The binder covered a surface of the target, a DUF3024 domain-containing protein from Actinomycetes, built from loops, helices and strands. Arginines and acidic side chains lay there among a histidine and tryptophans, offering a mixture of charges, hydrogen-bond partners and flat rings to lie against. The structures and binding effects described here all came from computation, and none was measured.

Target sequence: MAAVSTPEIHVRRIASYCAGRVPNHLRDQVQVVHNVRGSAVTIIETRPPWDGSDGEWTRRPIAQLRYDRRRWRLWWPDRRNRWHAVDAPAAHSPDPLLEILDDPTRAPFW

Starting design, a 77-residue minibinder: MSRHARAFLEELLSVSYFSRRYYLELPDEQLLAYVKRLAKAYAREYGEEAAEDFSEETLREIAREVRRRMRERARRR

In silico complex, binder last:
Amino acid sequence: MAAVSTPEIHVRRIASYCAGRVPNHLRDQVQVVHNVRGSAVTIIETRPPWDGSDGEWTRRPIAQLRYDRRRWRLWWPDRRNRWHAVDAPAAHSPDPLLEILDDPTRAPFW
Amino acid sequence: MSRHARAFLEELLSVSYFSRRYYLELPDEQLLAYVKRLAKAYAREYGEEAAEDFSEETLREIAREVRRRMRERARRR
């Protein structure tokens, strides 16, 4: 009946992380946004058409945080947008997983 | 490379680690076109003197260097 709710504080932390990734002067050329669906929060990079046209922005999934039994886990999309679990422990809050996204040595999708 | 061009390159490398795949997947001329738009945004923020450093040759060099650095990062383990 009731959908499983993600903690509002955690979703706001993810949103704040996304907003802080792009300097203000570049926000008309790249943005990082989030999308909440059920117990999953997907981090998405968007960019305008490469030629500067007024067309639809591209949407490239970067990562997905999934909430289950009071824990978050991190997932990555492969080149065909199939999701794979990151080898990392489940976390009580998004922050340890967001730190993984900030680590430039972690593949496979950065 | 001039001071403004180097600073712009370093900014692109900072922001673009989220977009490593994007920079690797574009054909060269499409990447250059996008880099030109980013340079325009940079010059609007940091002043017109920065724009004087952004010749087409300089921006081609920046685009090549961004792609090179992103390929290196993708191979690291």
């Amino acid at each position: 009946m009731a959908a499983v709710s993600t903690p509002e504080i955690h979703v706001r932390r993810i949103a704040s992380y996304c907003a802080g990734r792009v300097p203000n002067h570049l926000r008309d050329q790249v943005q990082v946004v989030h999308n909440v669906r059920g117990s999953a929060v997907t981090i998405i990079e968007t960019r305008p058409p490469w030629d500067g046209s007024d067309g639809e922005w591209t949407r490239r999934p970067i990562a997905q945080l999934r909430y289950d039994r009071r824990r978050w886990r991190l997932w990555w999309p492969d080149r065909r947008n199939r999701w794979h679990a990151v080898d990392a422990p489940a976390a009580h809050s998004p922050d340890p997983l967001l730190e993984i996204l900030d680590d430039p040595t972690r593949a496979p999708f950065w | 490379m001039s001071r403004h061009a180097r600073a712009f390159l370093e900014e692109l490398l900072s922001v673009s680690y989220f977009s490593r795949r994007y920079y690797l997947e574009l054909p060269d001329e499409q990447l250059l076109a996008y880099v030109k738009r980013l340079a325009k945004a940079y010059a609007r923020e940091y002043g017109e003197e920065a724009a004087e450093d952004f010749s087409e040759e300089t921006l081609r060099e920046i685009a090549r260097e961004v792609r090179r650095r992103m390929r290196e990062r993708a191979r690291r383990r």

In the starting model, binder E11, E45 and Y46 gathered around target H25, and binder Y17 and F18 lay against target R21. Binder S19, Y22 and Y34 met target R47. The binder's third helix also brought Q30, A33 and R37 to target W50, R37 and L38 to target Q29, and R44 to target D28. Each trial altered the running best, initially this design, and was compared with it. Changes are always named by binder position.

## Trial 1: position 38

L38V, in the third helix, reduced predicted binding. The leucine had rested against target Q29, and with valine the complex could not be modelled with confidence. Valine is shorter and less favorable in a helix, either of which may have mattered in this particular sequence. The change was dropped.

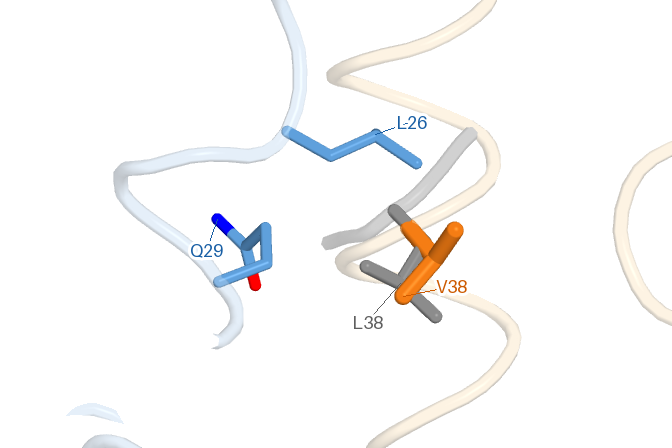
L38V beside target L26 and Q29, with the old side chain in gray, the new one in orange and target residues in blue. In every panel, a dashed line is a polar contact in that particular model; the discussion ignores those that don't recur across predictions.

## Trial 2: positions 22, 37 and 41

With Y22M, R37Q and A41G together, computed binding went down sharply. Binder Y22 had lain against target R47, while A41 only grazed target H25 and L26. Binder R37 had hydrogen-bonded to target Q29 and the backbone of P49 and W50, a span that the shorter glutamine might not cover. No reliable pose emerged to separate the effects, and the set was discarded.

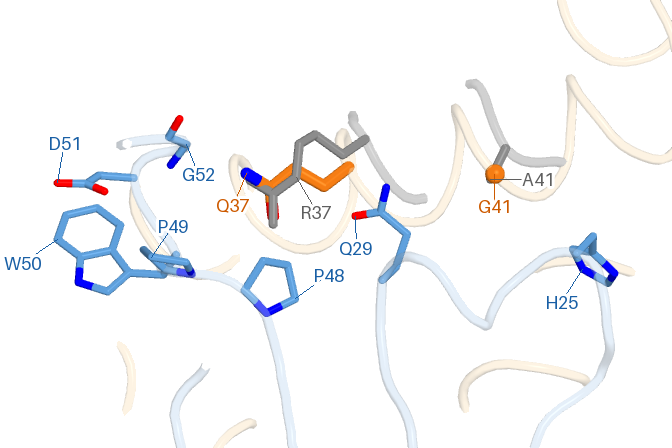
R37Q and A41G with target H25, Q29 and the stretch from P48 to G52.

## Trial 3: position 30

The predicted effect of Q30R was negative. This third-helix glutamine had both touched and hydrogen-bonded to target W50. Arginine is longer, charged and unable to accept a side-chain hydrogen bond, so it may have fitted poorly, though its placement was too uncertain to tell. Glutamine stayed.

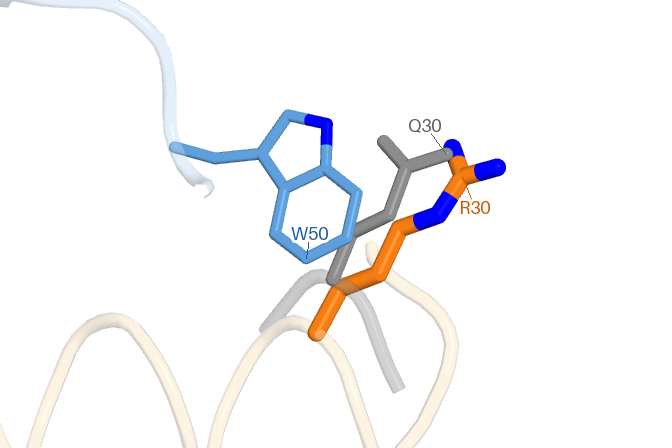
Q30R next to target W50.

## Trial 4: positions 11, 20 and 42

E11K, R20M and Y42N were jointly expected to reduce affinity. Binder E11 had hydrogen-bonded to target H25, R20 had leaned on target W110, and Y42 had brushed H25. Lysine cannot accept a hydrogen bond as glutamate does, and methionine lacks the charge that draws arginine to aromatic rings. Either could have contributed, but the new pose was unreliable. None of the changes was kept.

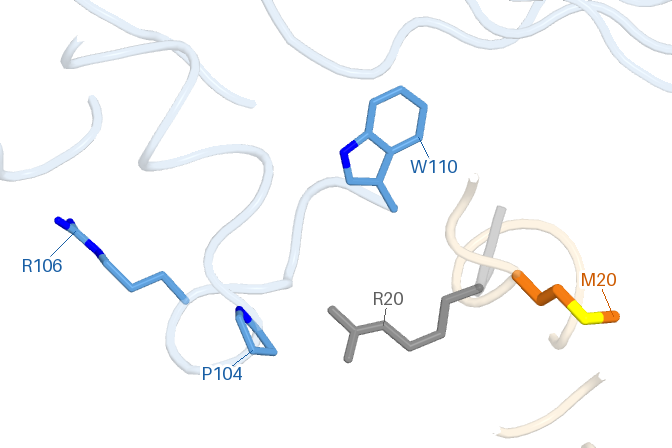
R20M near target P104, R106 and W110.

## Trial 5: position 45

Computed binding went down with E45M. The methionine lay against target H25, as the third-helix glutamate had, but neighboring binder Y46 lost its contact with that histidine. Binder Y17 also left target R21 and gained contact with P104. Simply touching H25 was apparently insufficient, and the acidic glutamate was retained.

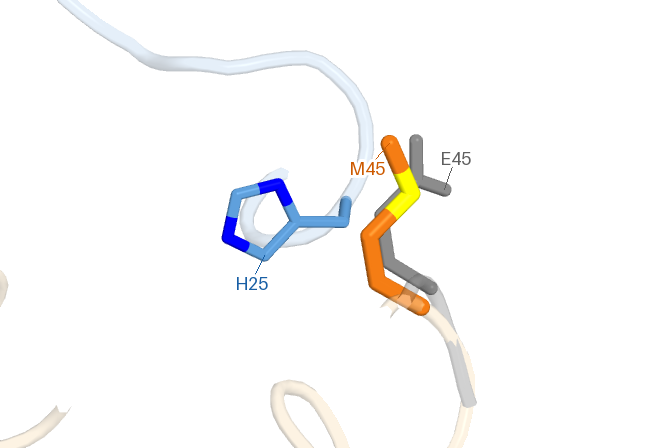
E45M alongside target H25.

## Trial 6: position 15

V15I, in the first helix, improved predicted binding. The valine had made only glancing contact with target P23, whereas isoleucine lightly touched target R21, P23, L26, V30 and E45. Binder R73 also came to rest on target W110. The extra carbon plausibly filled spare room in a partly nonpolar patch while preserving the branched shape of the side chain. This design became the running best.

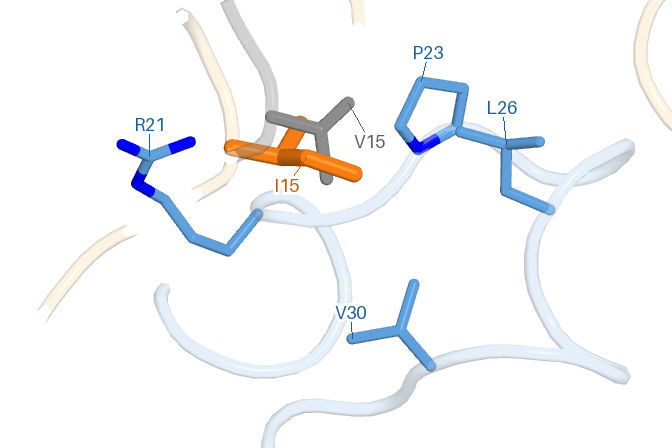
V15I among target R21, P23, L26 and V30.

## Trial 7: positions 13, 18 and 22

Combining L13F, F18Y and Y22I had a negative predicted effect. Each new side chain kept its predecessor's partners on the target: position 13 skimmed W110, position 18 sat against I62 and F109, and position 22 against R47. Binder Q30 lost its hydrogen bond to target W50. A new hydroxyl at 18 might have been unwelcome among nonpolar neighbors, but the contacts did not single out a cause. The set was abandoned.

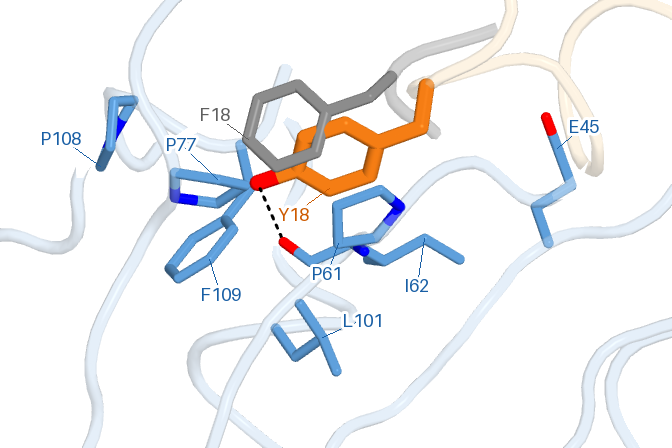
F18Y with surrounding target residues, including I62, L101 and F109.

## Trial 8: positions 22, 34 and 41

Y22L, Y34F and A41G together greatly reduced predicted binding. Both binder tyrosines had lain against target R47, and Y34 had also hydrogen-bonded to R47 and to the backbone of target Q29. Phenylalanine lacks the hydroxyl for such bonds, leucine has no ring, and glycine tends to loosen a helix. Without a dependable pose, the loss could not be apportioned, and all three were rejected.

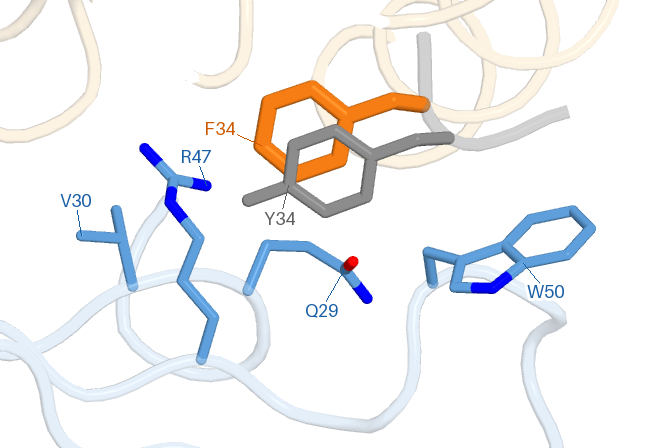
Y34F near target Q29, V30, R47 and W50.

## Trial 9: position 16

S16N, in the first helix, was expected to reduce affinity. The serine had just reached target R47, while asparagine grazed target W110 in a shifted pose. Binder S14 lost its backbone hydrogen bond to target R21, binder Y17 stopped resting on that arginine, and binder F18 left target I62. A small residue here may have helped the binder seat itself, and serine remained.

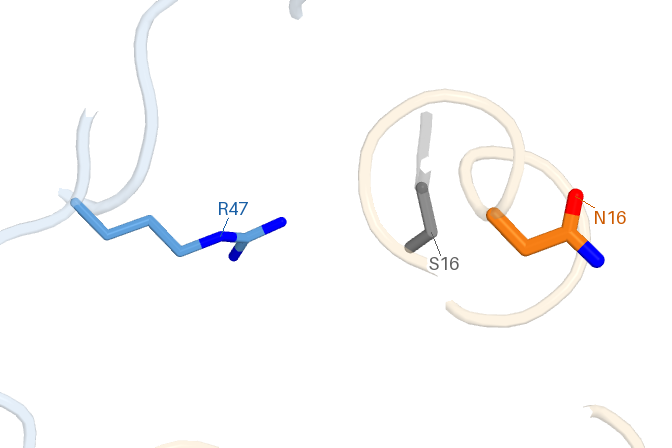
S16N close to target R47.

## Trial 10: position 22

Computed binding fell steeply with Y22H, in the second helix. Histidine still touched target R47, yet binder Y17 lost its packing against target R21, binder Q30 its hydrogen bond to target W50, and binder R73 its contact with target W110. Tyrosine's larger, electron-rich ring may have been a better partner for the arginine, a reading consistent with the earlier sets containing methionine, isoleucine or leucine here. Tyrosine was kept.

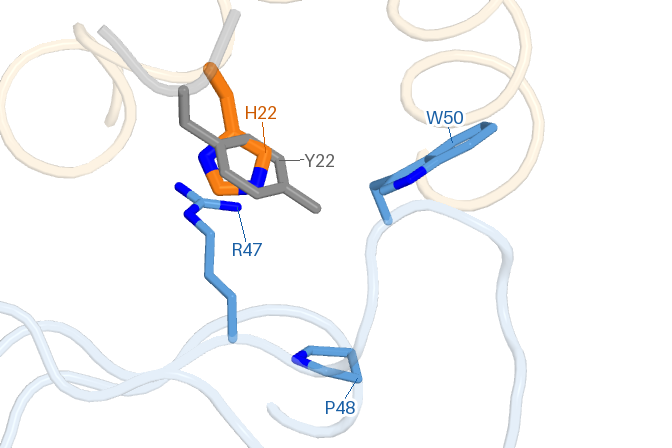
Y22H with target R47, P48 and W50.

## Trial 11: position 30

For Q30W, the predicted effect was negative. The new ring lay against target W50 but did not reproduce glutamine's hydrogen bond. Taken with Q30R, this suggested that a modest, neutral polar side chain suited the site better than a larger one. The running best stood.

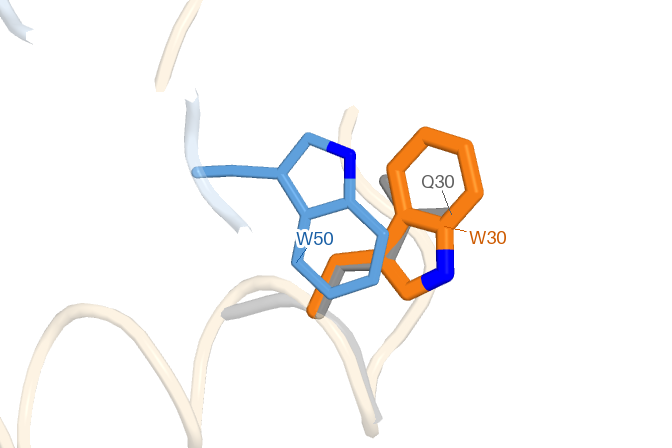
Q30W beside target W50.

## Trial 12: positions 17, 33 and 73

Predicted binding was much reduced by Y17R, A33W and R73K together. Binder Y17 had hydrogen-bonded to target Y17, R21 and D102 and nestled against target R21, I62, L101 and W110. Arginine gained a salt bridge to D102 and stayed against W110, but brought a positive charge close to target R21.

Binder W33 extended alanine's contact with target W50 to D51 and G52, while K73 no longer held target W110. Binder S14 and Q30 lost hydrogen bonds, although binder E25 gained a salt bridge to target R79. Repulsion at 17 or crowding at 33 may have outweighed the gains, and the set was dropped.

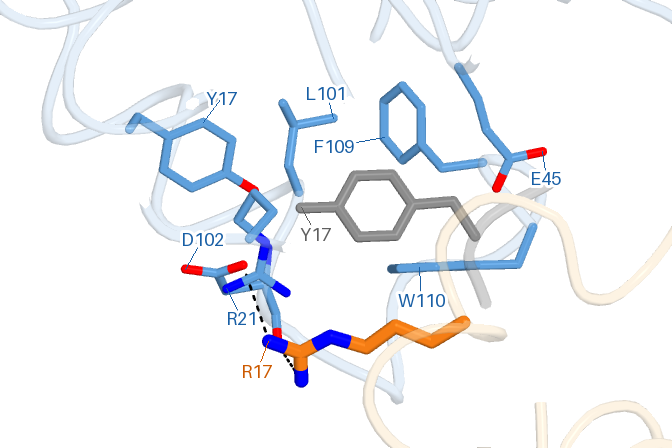
Y17R among target residues including Y17, R21, D102 and W110.

## Trial 13: position 26

L26S lowered computed binding. This binder loop leucine had only brushed target W50, and serine made no lasting contact with the target. Binder Y17 also slipped away from target R21. Such a light contact hardly explained the result, so leucine may have been supporting the binder's own shape. It stayed in place.

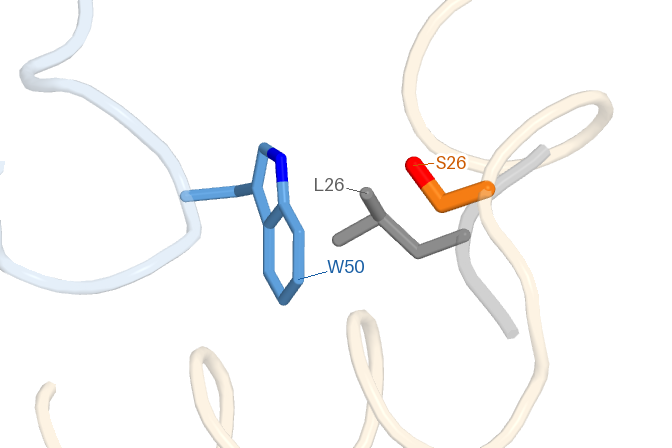
L26S near target W50.

## Trial 14: position 44

R44L was expected to reduce affinity. The third-helix arginine had formed a salt bridge with target D28, whereas leucine found no stable partner on the target. Losing the charge pair was the simplest explanation, and the change was not adopted.

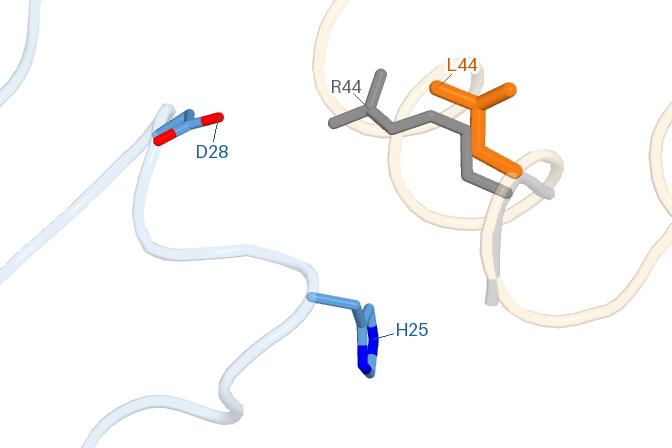
R44L with target H25 and D28.

## Trial 15: position 11

With E11I, in the first helix, predicted binding was reduced. Glutamate had hydrogen-bonded to target H25 while lying along target L26. Isoleucine only skimmed target P23 and L26, and binder Q30 lost its bond to target W50. As with the earlier lysine, the side chain could not accept a hydrogen bond from the histidine, which may have been the cost. Glutamate was retained.

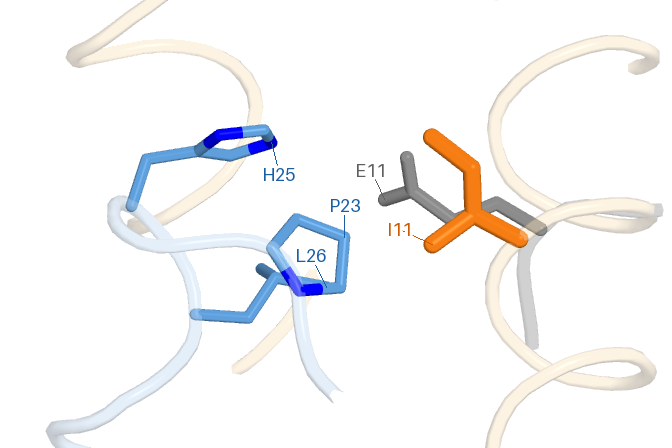
E11I beside target P23, H25 and L26.

## Trial 16: positions 23, 37 and 42

The predicted effect of Y23F, R37A and Y42A was strongly negative. Binder F23 touched target R47 more lightly than tyrosine had. Binder A37 scarcely reached target Q29, losing arginine's hydrogen bond there and its contact with target G52. Position 42 remained marginal, though binder Y46 left target H25. Shortening R37 was a plausible cause, as in trial 2, but was never tested alone. The set was discarded.

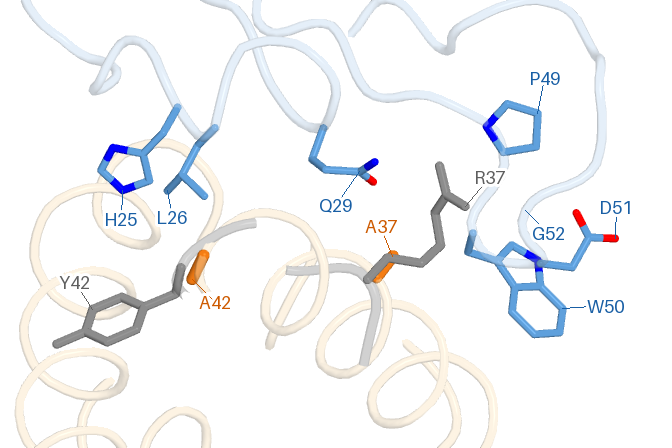
R37A and Y42A with target residues including H25, L26, Q29 and W50.

## Trial 17: position 44

R44Y sent computed binding far down. Tyrosine could not replace arginine's salt bridge to target D28, and no trustworthy pose was found. Both uncharged replacements thus pointed to a preference for positive charge here, although the contacts did not explain why tyrosine fared worse than leucine. Arginine stayed.

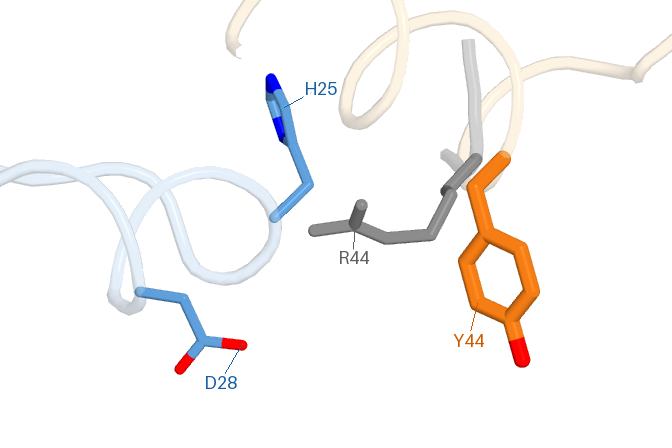
R44Y next to target H25 and D28.

## Trial 18: positions 17, 23 and 38

Y17H, Y23W and L38V together were expected to enhance affinity. Binder H17 gave up tyrosine's contacts with target R21, instead hydrogen-bonding to the backbone of target L101 and lying against D102, P104 and W110. Binder W23 only grazed target R47, while V38 touched target L26 as well as Q29.

Elsewhere, binder S14 gained a hydrogen bond to target R21, binder I15 settled against target V22 and L26, and binder R21 was no longer near the like charge of target R60. These gains apparently outweighed binder Y22 leaving target R47 and binder Q30 losing its bond to target W50. No single change could be credited, and since L38V alone had lowered predicted binding, its effect may have depended on the surrounding sequence. All three entered the running best.

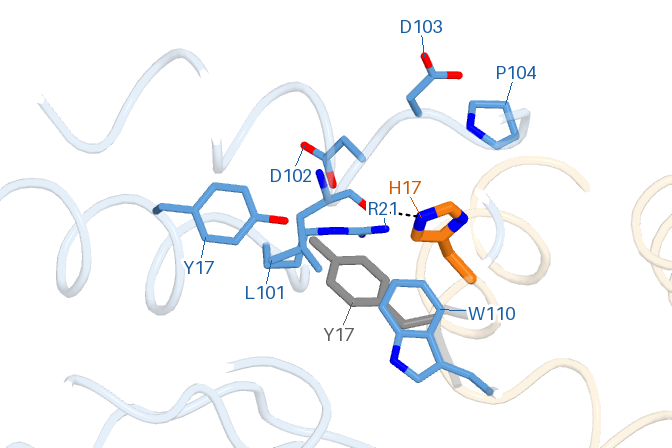
Y17H with target residues including R21, L101, D102, P104 and W110.

## Trial 19: position 31

Computed binding went up with L31F. Neither side chain at this third-helix position made steady contact with the target, but binder W23 now lay against target R47, while binder V38 left target Q29. The larger ring may have adjusted the binder's internal packing and so the presentation of W23. The change was carried forward.

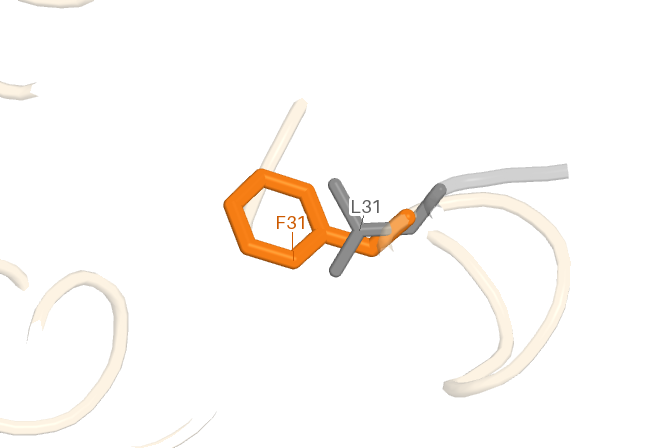
L31F, with no target residue close enough to be drawn.

## The resulting design

The overall best carried V15I, Y17H, Y23W, L31F and L38V. Its predicted binding was greatly improved over the start, and its interface was modelled with confidence.

Final sequence: MSRHARAFLEELLSISHFSRRYWLELPDEQFLAYVKRVAKAYAREYGEEAAEDFSEETLREIAREVRRRMRERARRR

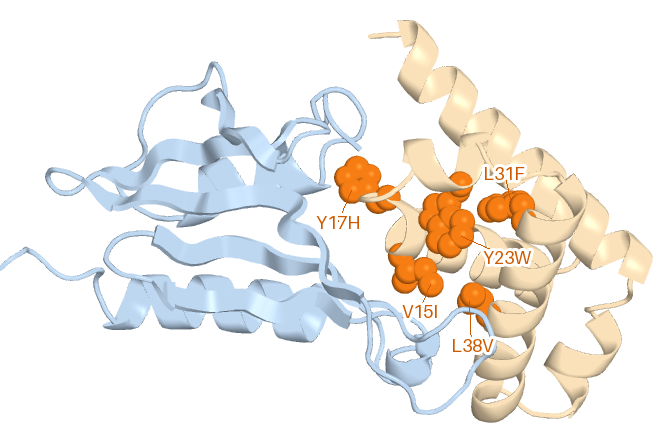
The whole final complex, with the target in pale blue, the binder in pale orange and side chains that differ from the start as orange spheres.

## What the target favored

The predictions favored polar partners along the target's H25 to Q29 stretch: binder glutamates at 11 and 45 beside H25, arginine at 44 opposite D28, and a long hydrogen-bond donor, R37, reaching Q29 and W50. Glutamine was preferred at binder position 30, even though its hydrogen bond proved dispensable.

Nonpolar contact came from binder I15 against target L26 and V30, and from binder F18 against target R21, I62, L101 and W110. Target R47 was met by the ring of binder W23 and by hydrogen bonds from binder S19 and Y34. Binder H17 fitted beside target L101, D102 and P104, though the support for H17, W23 and V38 came only as a group. Behind the interface, phenylalanine was favored over leucine at binder position 31.

The predictions argued against nonpolar replacements at binder positions 11, 44 and 45, bulkier residues at 16 and 30, histidine for Y22 and serine for L26. With less certainty, because those changes came in combinations, they also disfavored shortening R37, removing the Y34 hydroxyl, putting glycine at 41 and placing arginine at 17, close to the target's own R21.